Fitting a minibinder to an aromatic, positively charged surface

A site that mixes exposed aromatic rings with arginines and lysines poses two problems at once: rings favor being shielded from water, while charges are costly to bury without a partner. The target here, very short patch repair endonuclease from Rhodobacterales, presented such a surface to a 64-residue, two-helix minibinder.

Target sequence: MADIVTPEVRSRMMAAIGRRDTKPEIAVRKALHAAGFRFRVDVRKLPGAPDLALSKWRTAIFVHGCFWHRHGGCPKASVPATRPDFWAGKFASNVARDQRVQAALIEAGWKVVVIWECSISTSNMEASLLSLMNFIREGEPSTMIEIPQAATSNTVQAT

Starting binder: MKFTKEERKEIAELFFQELKRLSYEGERRYAELLPKDPIDADPVYVEYERQEKKMFAFYLYYLN

Predicted structure:
Amino acid sequence: MADIVTPEVRSRMMAAIGRRDTKPEIAVRKALHAAGFRFRVDVRKLPGAPDLALSKWRTAIFVHGCFWHRHGGCPKASVPATRPDFWAGKFASNVARDQRVQAALIEAGWKVVVIWECSISTSNMEASLLSLMNFIREGEPSTMIEIPQAATSNTVQAT
Amino acid sequence: MKFTKEERKEIAELFFQELKRLSYEGERRYAELLPKDPIDADPVYVEYERQEKKMFAFYLYYLN
Repeated sequence: MADIVTPEVRSRMMAAIGRRDTKPEIAVRKALHAAGFRFRVDVRKLPGAPDLALSKWRTAIFVHGCFWHRHGGCPKASVPATRPDFWAGKFASNVARDQRVQAALIEAGWKVVVIWECSISTSNMEASLLSLMNFIREGEPSTMIEIPQAATSNTVQAT
Repeated sequence: MKFTKEERKEIAELFFQELKRLSYEGERRYAELLPKDPIDADPVYVEYERQEKKMFAFYLYYLN
């Protein structure tokens, strides 16, 4: 796949993020800003109040914590050993709410991105951010991706 | 001041009880939104989520 950002833009993205523990949401904001994207944050007018929205590209971005939003197959999505009924209910509610929100955005013509925190926290960050930017520019309307892409959980699409 | 093992368990339980309370209130708030427009975000609900994460972190700290 062709690289849609120049080496200079890529360098500015990584420098803008910094070298220490930056929260995943902030890392995404800094990268998009450095790459020249215009966006809004905490977009409460949209289903689920996406962490970012790019109106020009009709793209909504959710930066998900792996534990609370149940990233499939992820070590950070552990299941607590005690109080299984509470956690089962809590996790089911979170997943159901996420699915409803994502479906509503897709039905309204938005592209949806779920970025899991594990994709931003270490050596995966640059590849994850490049995948995000490619989807913003080239993604099909009313589709969704997860970053990183899961083998079985990335089939929520309007088409 | 250091807490005994039993005191730490009691403190952890208080944080977990607060997590449960916040979870209940957050779900109640979300349910109030469903009949009107379930696609709209609610800042009060978002704040419940934030506080739940904080209480769980304190629970884990004192549990161990």

Every structure and binding verdict below was computed, with nothing measured at the bench. Each mutant was built on, and compared with, the best design so far, called the baseline. Mutated positions always belong to the binder.

1. Y59R replaced a helix 2 tyrosine that hydrogen-bonded to target R83. The predicted consequence was greatly weakened binding. No reliable binding mode emerged; losing the ring, or putting a positive charge near that arginine, may have been responsible.

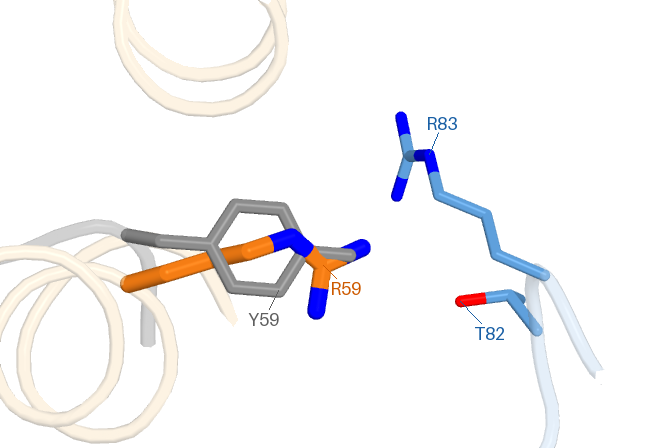
Y59R overlaid on the baseline pose near target T82 and R83, with the old side chain gray, the new one orange and target residues blue. In every panel, a dashed line is a polar contact in that particular model; only those that persist from model to model count as bonds in the text.

2. K20H changed a helix 1 lysine lying against target F86. In terms of predicted binding, it was neither a gain nor a loss, and was not kept. The binder shifted, but histidine still met F86, apparently an adequate substitute for lysine's hydrocarbon stem.

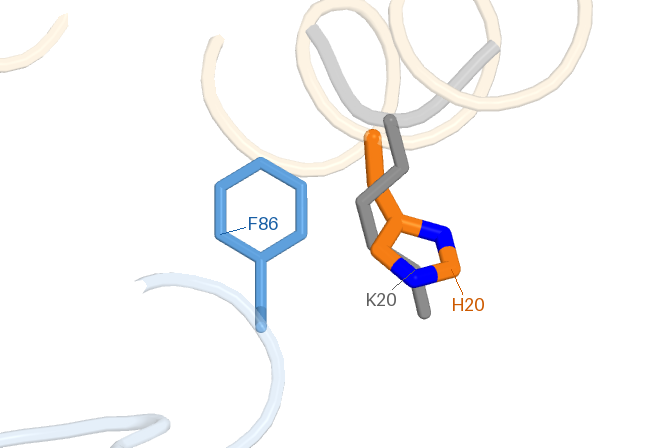
K20H beside target F86.

3. Y45F removed the hydroxyl from a helix 2 tyrosine that both rested on and hydrogen-bonded to target R97. With it in place, the binder was predicted to outperform the baseline, and Y45F was carried forward. The ring stayed on R97 in a shifted pose, suggesting that the hydrogen bond had not repaid the cost of stripping water from the hydroxyl.

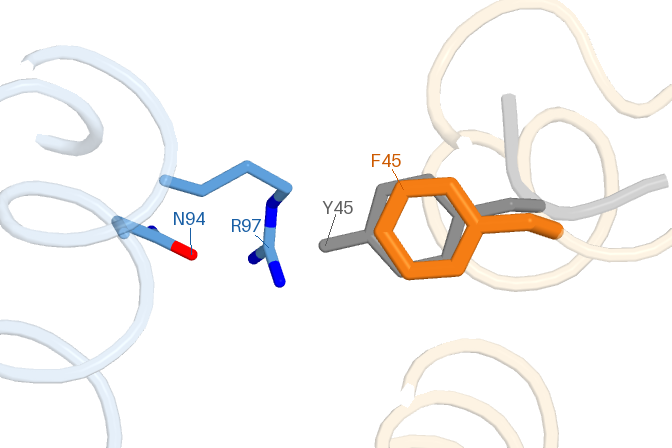
Y45F with target N94 and R97.

4. Y59Q replaced a tyrosine that now only grazed target T82 and R83. This mutant was expected to bind far less avidly than the baseline. It could not be placed with confidence, which the loss of such slight contacts does not explain.

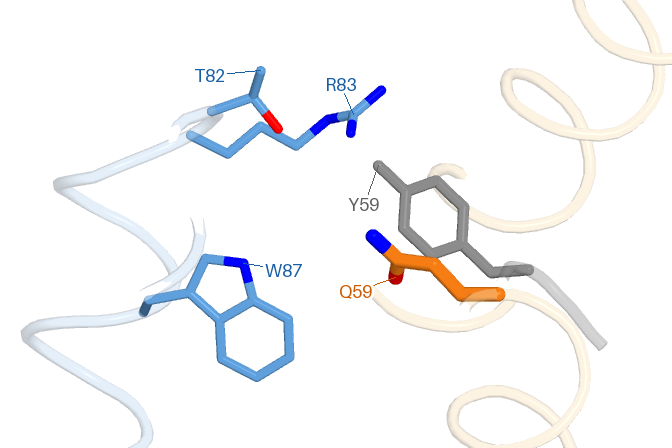
Y59Q overlaid on the baseline pose near target T82, R83 and W87.

5. K53E reversed the charge of a helix 2 lysine resting on target W68. Modeling suggested that the binder lost affinity. Glutamate still touched W68, but its shorter, negative side chain probably suited the electron-rich ring less well. Binder R50 also paired with target D42 while approaching the like charge of target R44.

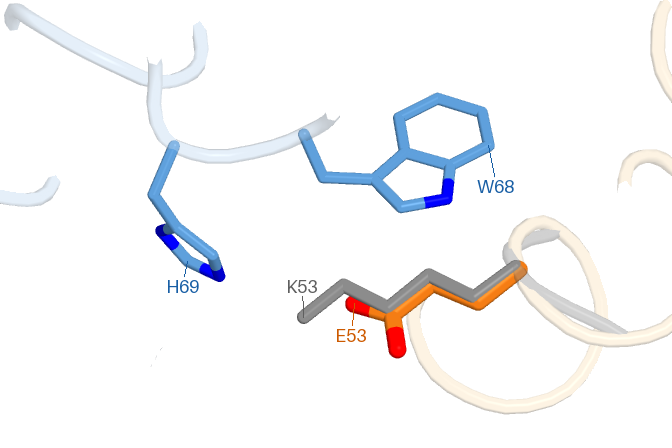
K53E with target W68 and H69, the old binder superimposed on the new pose.

6. S23E put a longer, charged side chain where a helix 1 serine met target F86. After this mutation, the computed affinity fell far below the baseline's. No dependable pose was found, perhaps because glutamate could not fit where serine had.

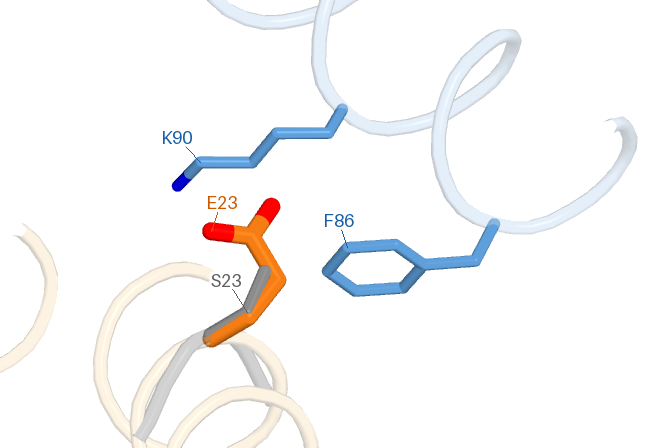
S23E overlaid on the baseline pose near target F86 and K90.

7. E52L exchanged a helix 2 glutamate, salt-bridged to target K90, for leucine. The modeled consequence was much weaker binding. The binder's placement became uncertain, plausibly because leucine offered the lysine no counter-charge.

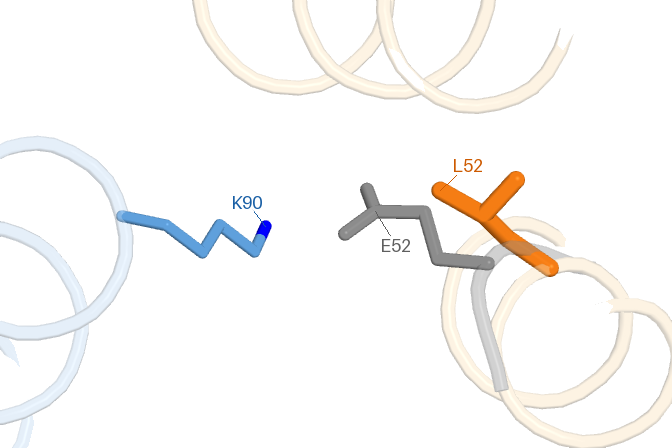
E52L overlaid on the baseline pose beside target K90.

8. E52N swapped the same partner of target K90 for a short, neutral amide. For predicted binding, this was a large step backward. The binder moved, with N52 lying against target W68 and binder E49 taking over K90. Apparently neither polarity alone nor a relocated salt bridge could replace the original pairing.

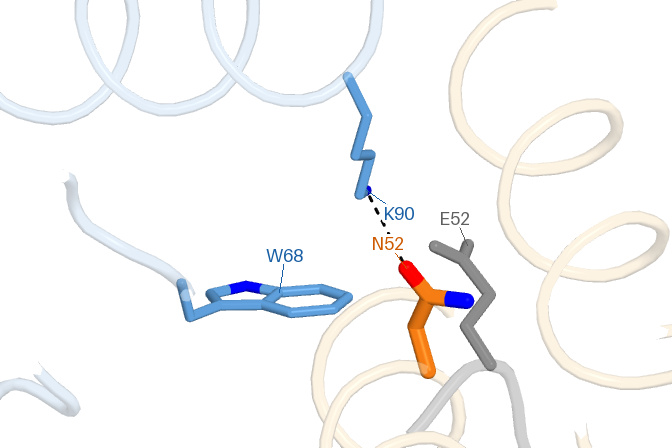
E52N with target W68 and K90.

9. E13I replaced a helix 1 glutamate that formed a salt bridge with target R83. With isoleucine in place, the binder underperformed the baseline in the prediction. I13 had no lasting target contact, and new contacts from binder I11 and F58 to target M13 and R20, respectively, seemingly did not cover the lost charge pair.

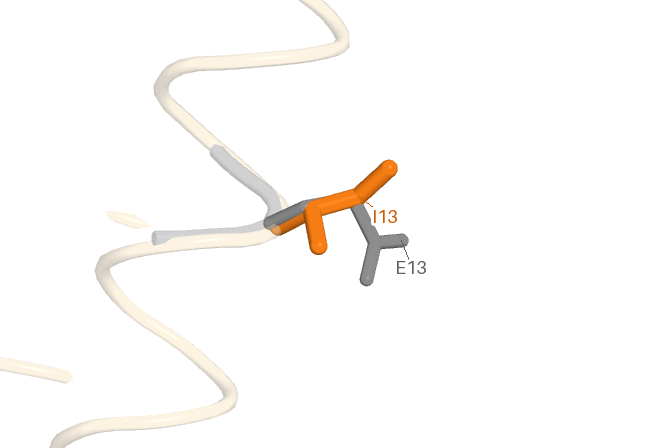
E13I, the old binder superimposed on the new pose, with no target residue near enough to draw.

10. E52W put a bulky indole in place of the glutamate paired with target K90. The mutant was expected to bind much less avidly than the baseline. It yielded no trustworthy pose. Aliphatic, polar and aromatic replacements had now all fared badly, pointing to the negative charge as the important feature.

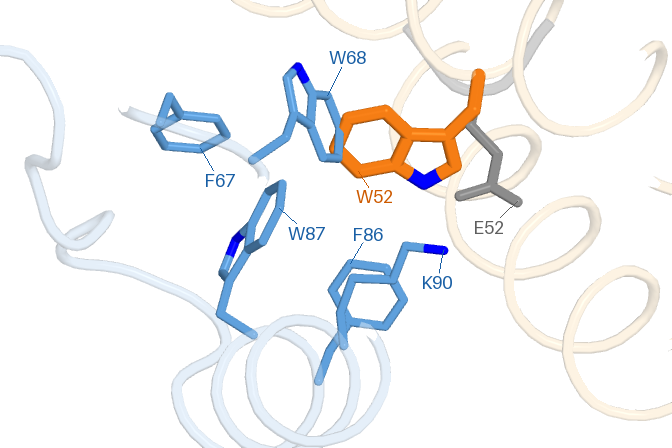
E52W overlaid on the baseline pose among target F67, W68, F86, W87 and K90.

11. Y59K substituted lysine for the tyrosine at the fringe of target T82 and R83. Modeling indicated a large loss of affinity. Again there was no convincing placement. Because neutral glutamine had also been very costly, repulsion alone was an unlikely cause; the ring may have supported the binder's own structure.

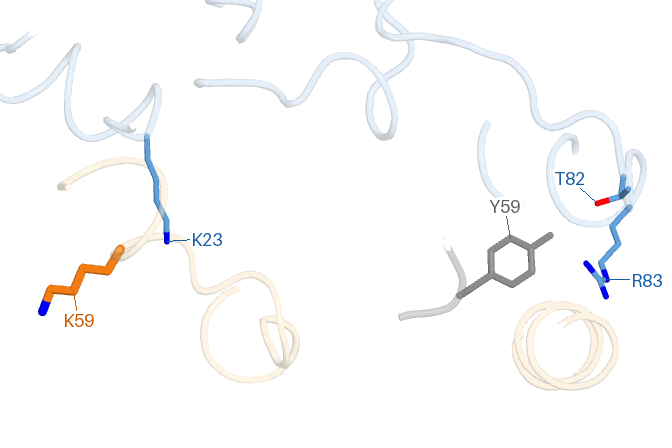
Y59K overlaid on the baseline pose near target K23, T82 and R83.

12. F16L shrank a helix 1 residue nestled against target R83, F86 and W87. Afterward, the binder showed a predicted loss in affinity. Leucine reached only R83, and the shifted pose brought binder K20 near that same positive charge. The broad phenyl ring was probably needed to span the target's aromatic pair.

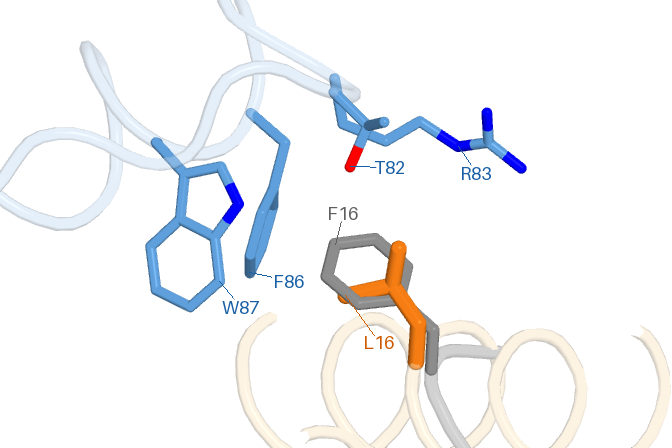
F16L with target T82, R83, F86 and W87.

13. K20M/E47D changed the lysine on target F86 and a helix 2 glutamate with no consistent target contact. The predicted consequence was strengthened binding, and both mutations joined the baseline. M20 lay against target R83 and F86, while D47 formed a salt bridge with target R44. In the adjusted pose, binder Y24 reached target F86 and binder D42 hydrogen-bonded to the backbone of target G48. Removing a positive charge and gaining an ion pair could each suit this basic surface, but their contributions could not be separated.

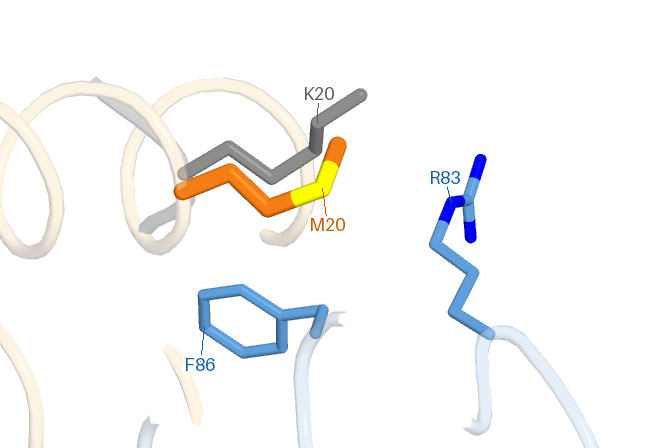
K20M with target R83 and F86, the old binder superimposed on the new pose.

14. M20W/E49I altered the methionine touching target R83 and F86, along with a helix 2 glutamate hydrogen-bonded to target H69. In terms of computed binding, the pair was a major step backward. W20 retained only F86, I49 met target R97, and binder L19 and Y24 lost target W87 and F86, respectively, although contacts formed around target R100. Tryptophan's bulk, the missing carboxylate or both may have displaced the binder.

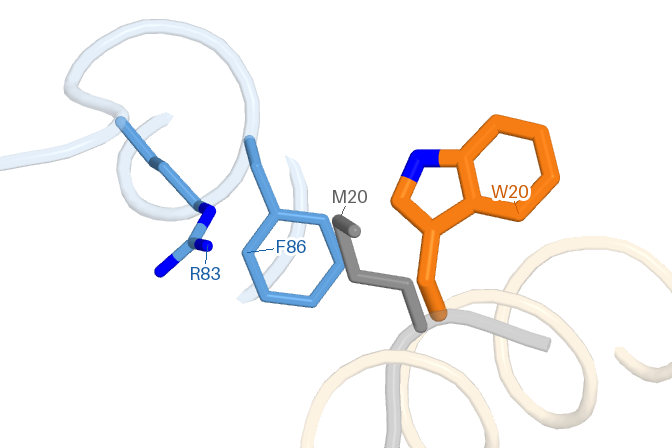
M20W with target R83 and F86.

15. L19M replaced a helix 1 leucine seated on target F86 and W87. With methionine there, the binder was predicted to fall short of the baseline. Both rings remained in contact, but the pose moved and other interactions were traded, including the loss of binder M20's contact with target R83. Branched, less flexible leucine may have fitted better, though the contacts gave no clear answer.

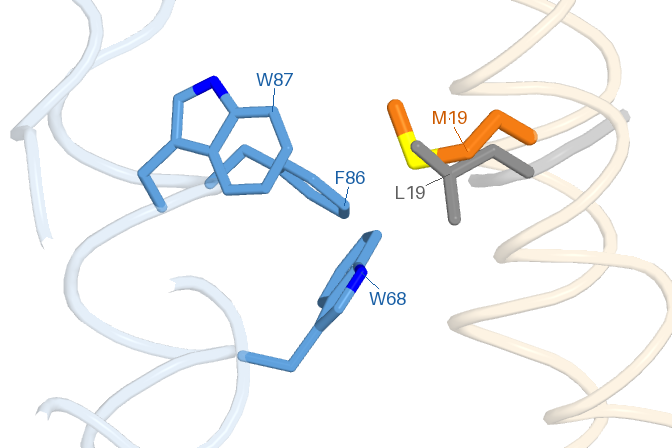
L19M with target W68, F86 and W87.

16. Y24F took the hydroxyl off a helix 1 tyrosine leaning on target F86. The mutant was expected to bind about as well as the baseline, which stayed unchanged. F24 only brushed F86, and some contacts with target M13 and I17 vanished, suggesting that these interactions contributed little.

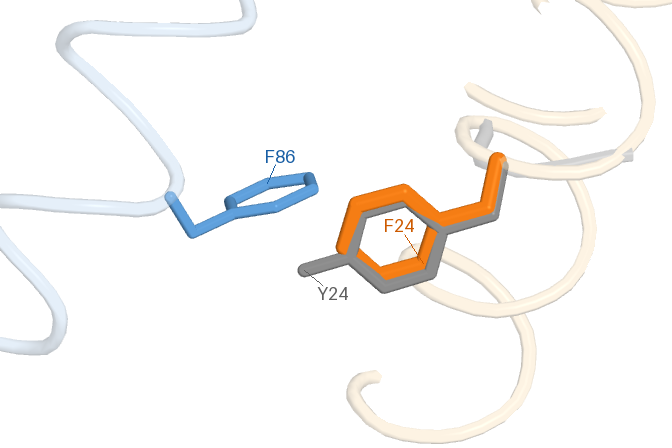
Y24F beside target F86, the old binder superimposed on the new pose.

17. F58H changed a helix 2 phenylalanine lying across target A16, I17 and R20. Modeling suggested that the binder retained its affinity, and the mutation was not adopted. Histidine made no persistent target contact, so this patch was probably peripheral, however useful it looked in the structure.

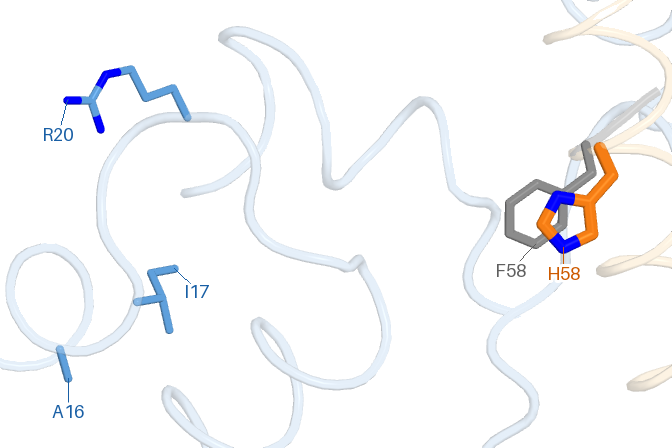
F58H with target A16, I17 and R20.

18. P43A replaced a proline, early in helix 2, that touched target R44. After this mutation, the binder showed a predicted gain in affinity and became the baseline. Alanine kept the contact and added a hydrogen bond from its backbone to R44. Binder E27 formed a salt bridge with target R97, while binder L34 and I39 reached target R100 and L46, respectively. Removing proline's rigid ring may have let this end of the binder settle more closely.

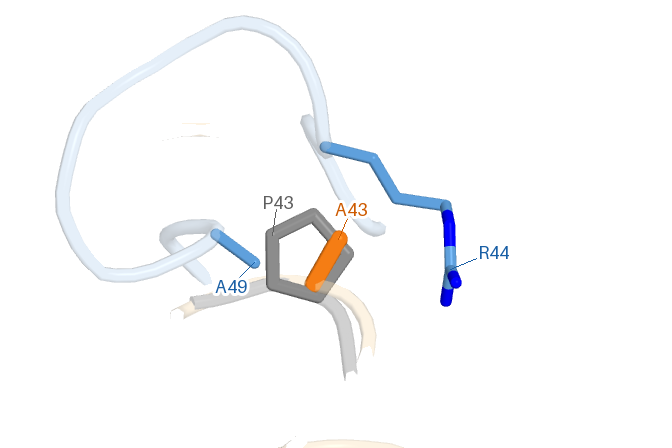
P43A with target R44 and A49.

19. E13R/D47N changed two acids, salt-bridged to target R83 and R44, respectively. The predicted consequence was preserved binding, and the baseline stood. R13 had no stable target contact, N47 hydrogen-bonded to R44, and binder R50 paired with target D42. These interactions may have compensated, but the result also cautioned against blaming E13I's decline solely on its lost salt bridge.

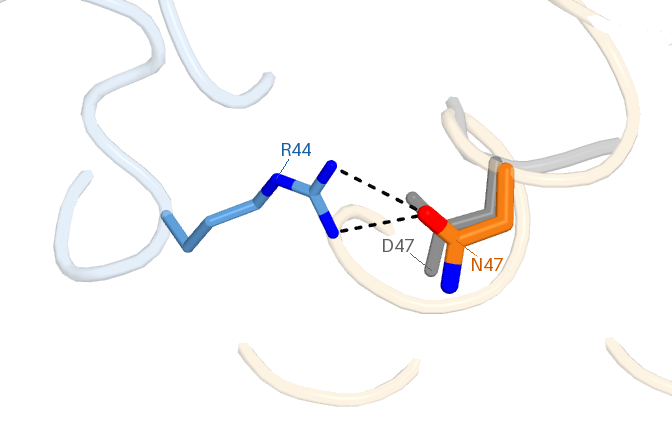
D47N beside target R44, the old binder superimposed on the new pose.

The best design overall was mutant 18, carrying K20M/P43A/Y45F/E47D. Its interface was modeled with confidence, and its predicted binding was far better than the starting binder's.

Final binder: MKFTKEERKEIAELFFQELMRLSYEGERRYAELLPKDPIDADAVFVDYERQEKKMFAFYLYYLN

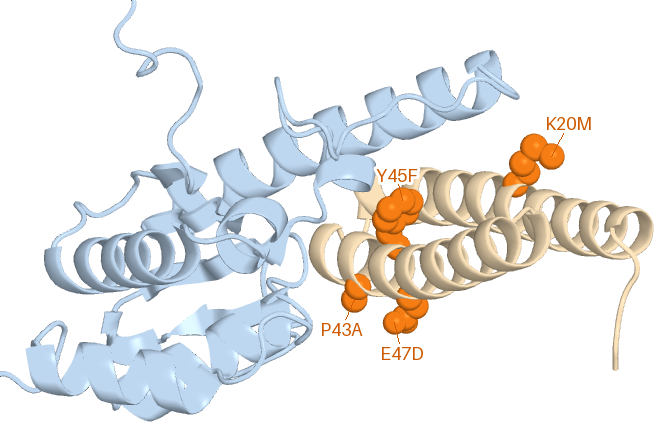
The final complex, with the target pale blue, the binder pale orange and side chains that differ from the start as orange spheres.

Taken together, the predictions favored a hydrophobic core over the target's aromatic rings. Binder F16 and L19 covered target F86 and W87, with phenylalanine preferred to leucine at 16 and leucine to methionine at 19. Binder F56, never varied, lay against target F67, W68 and W87. Nearby, the binder did better with small S23 and long, positive K53 than with glutamate at either position.

Around that core, the predictions favored an acid at binder position 52 facing target K90, phenylalanine at 45 against target R97, and alanine at 43 beside target R44. Neutral M20 and acidic D47 were favored as a pair, while binder positions 24 and 58 tolerated the changes tried. The moves to avoid were removing the charge at 52, putting isoleucine at 13, combining M20W with E49I, and trading Y59 for a flexible polar or basic residue, even though that tyrosine ended up making little contact with the target.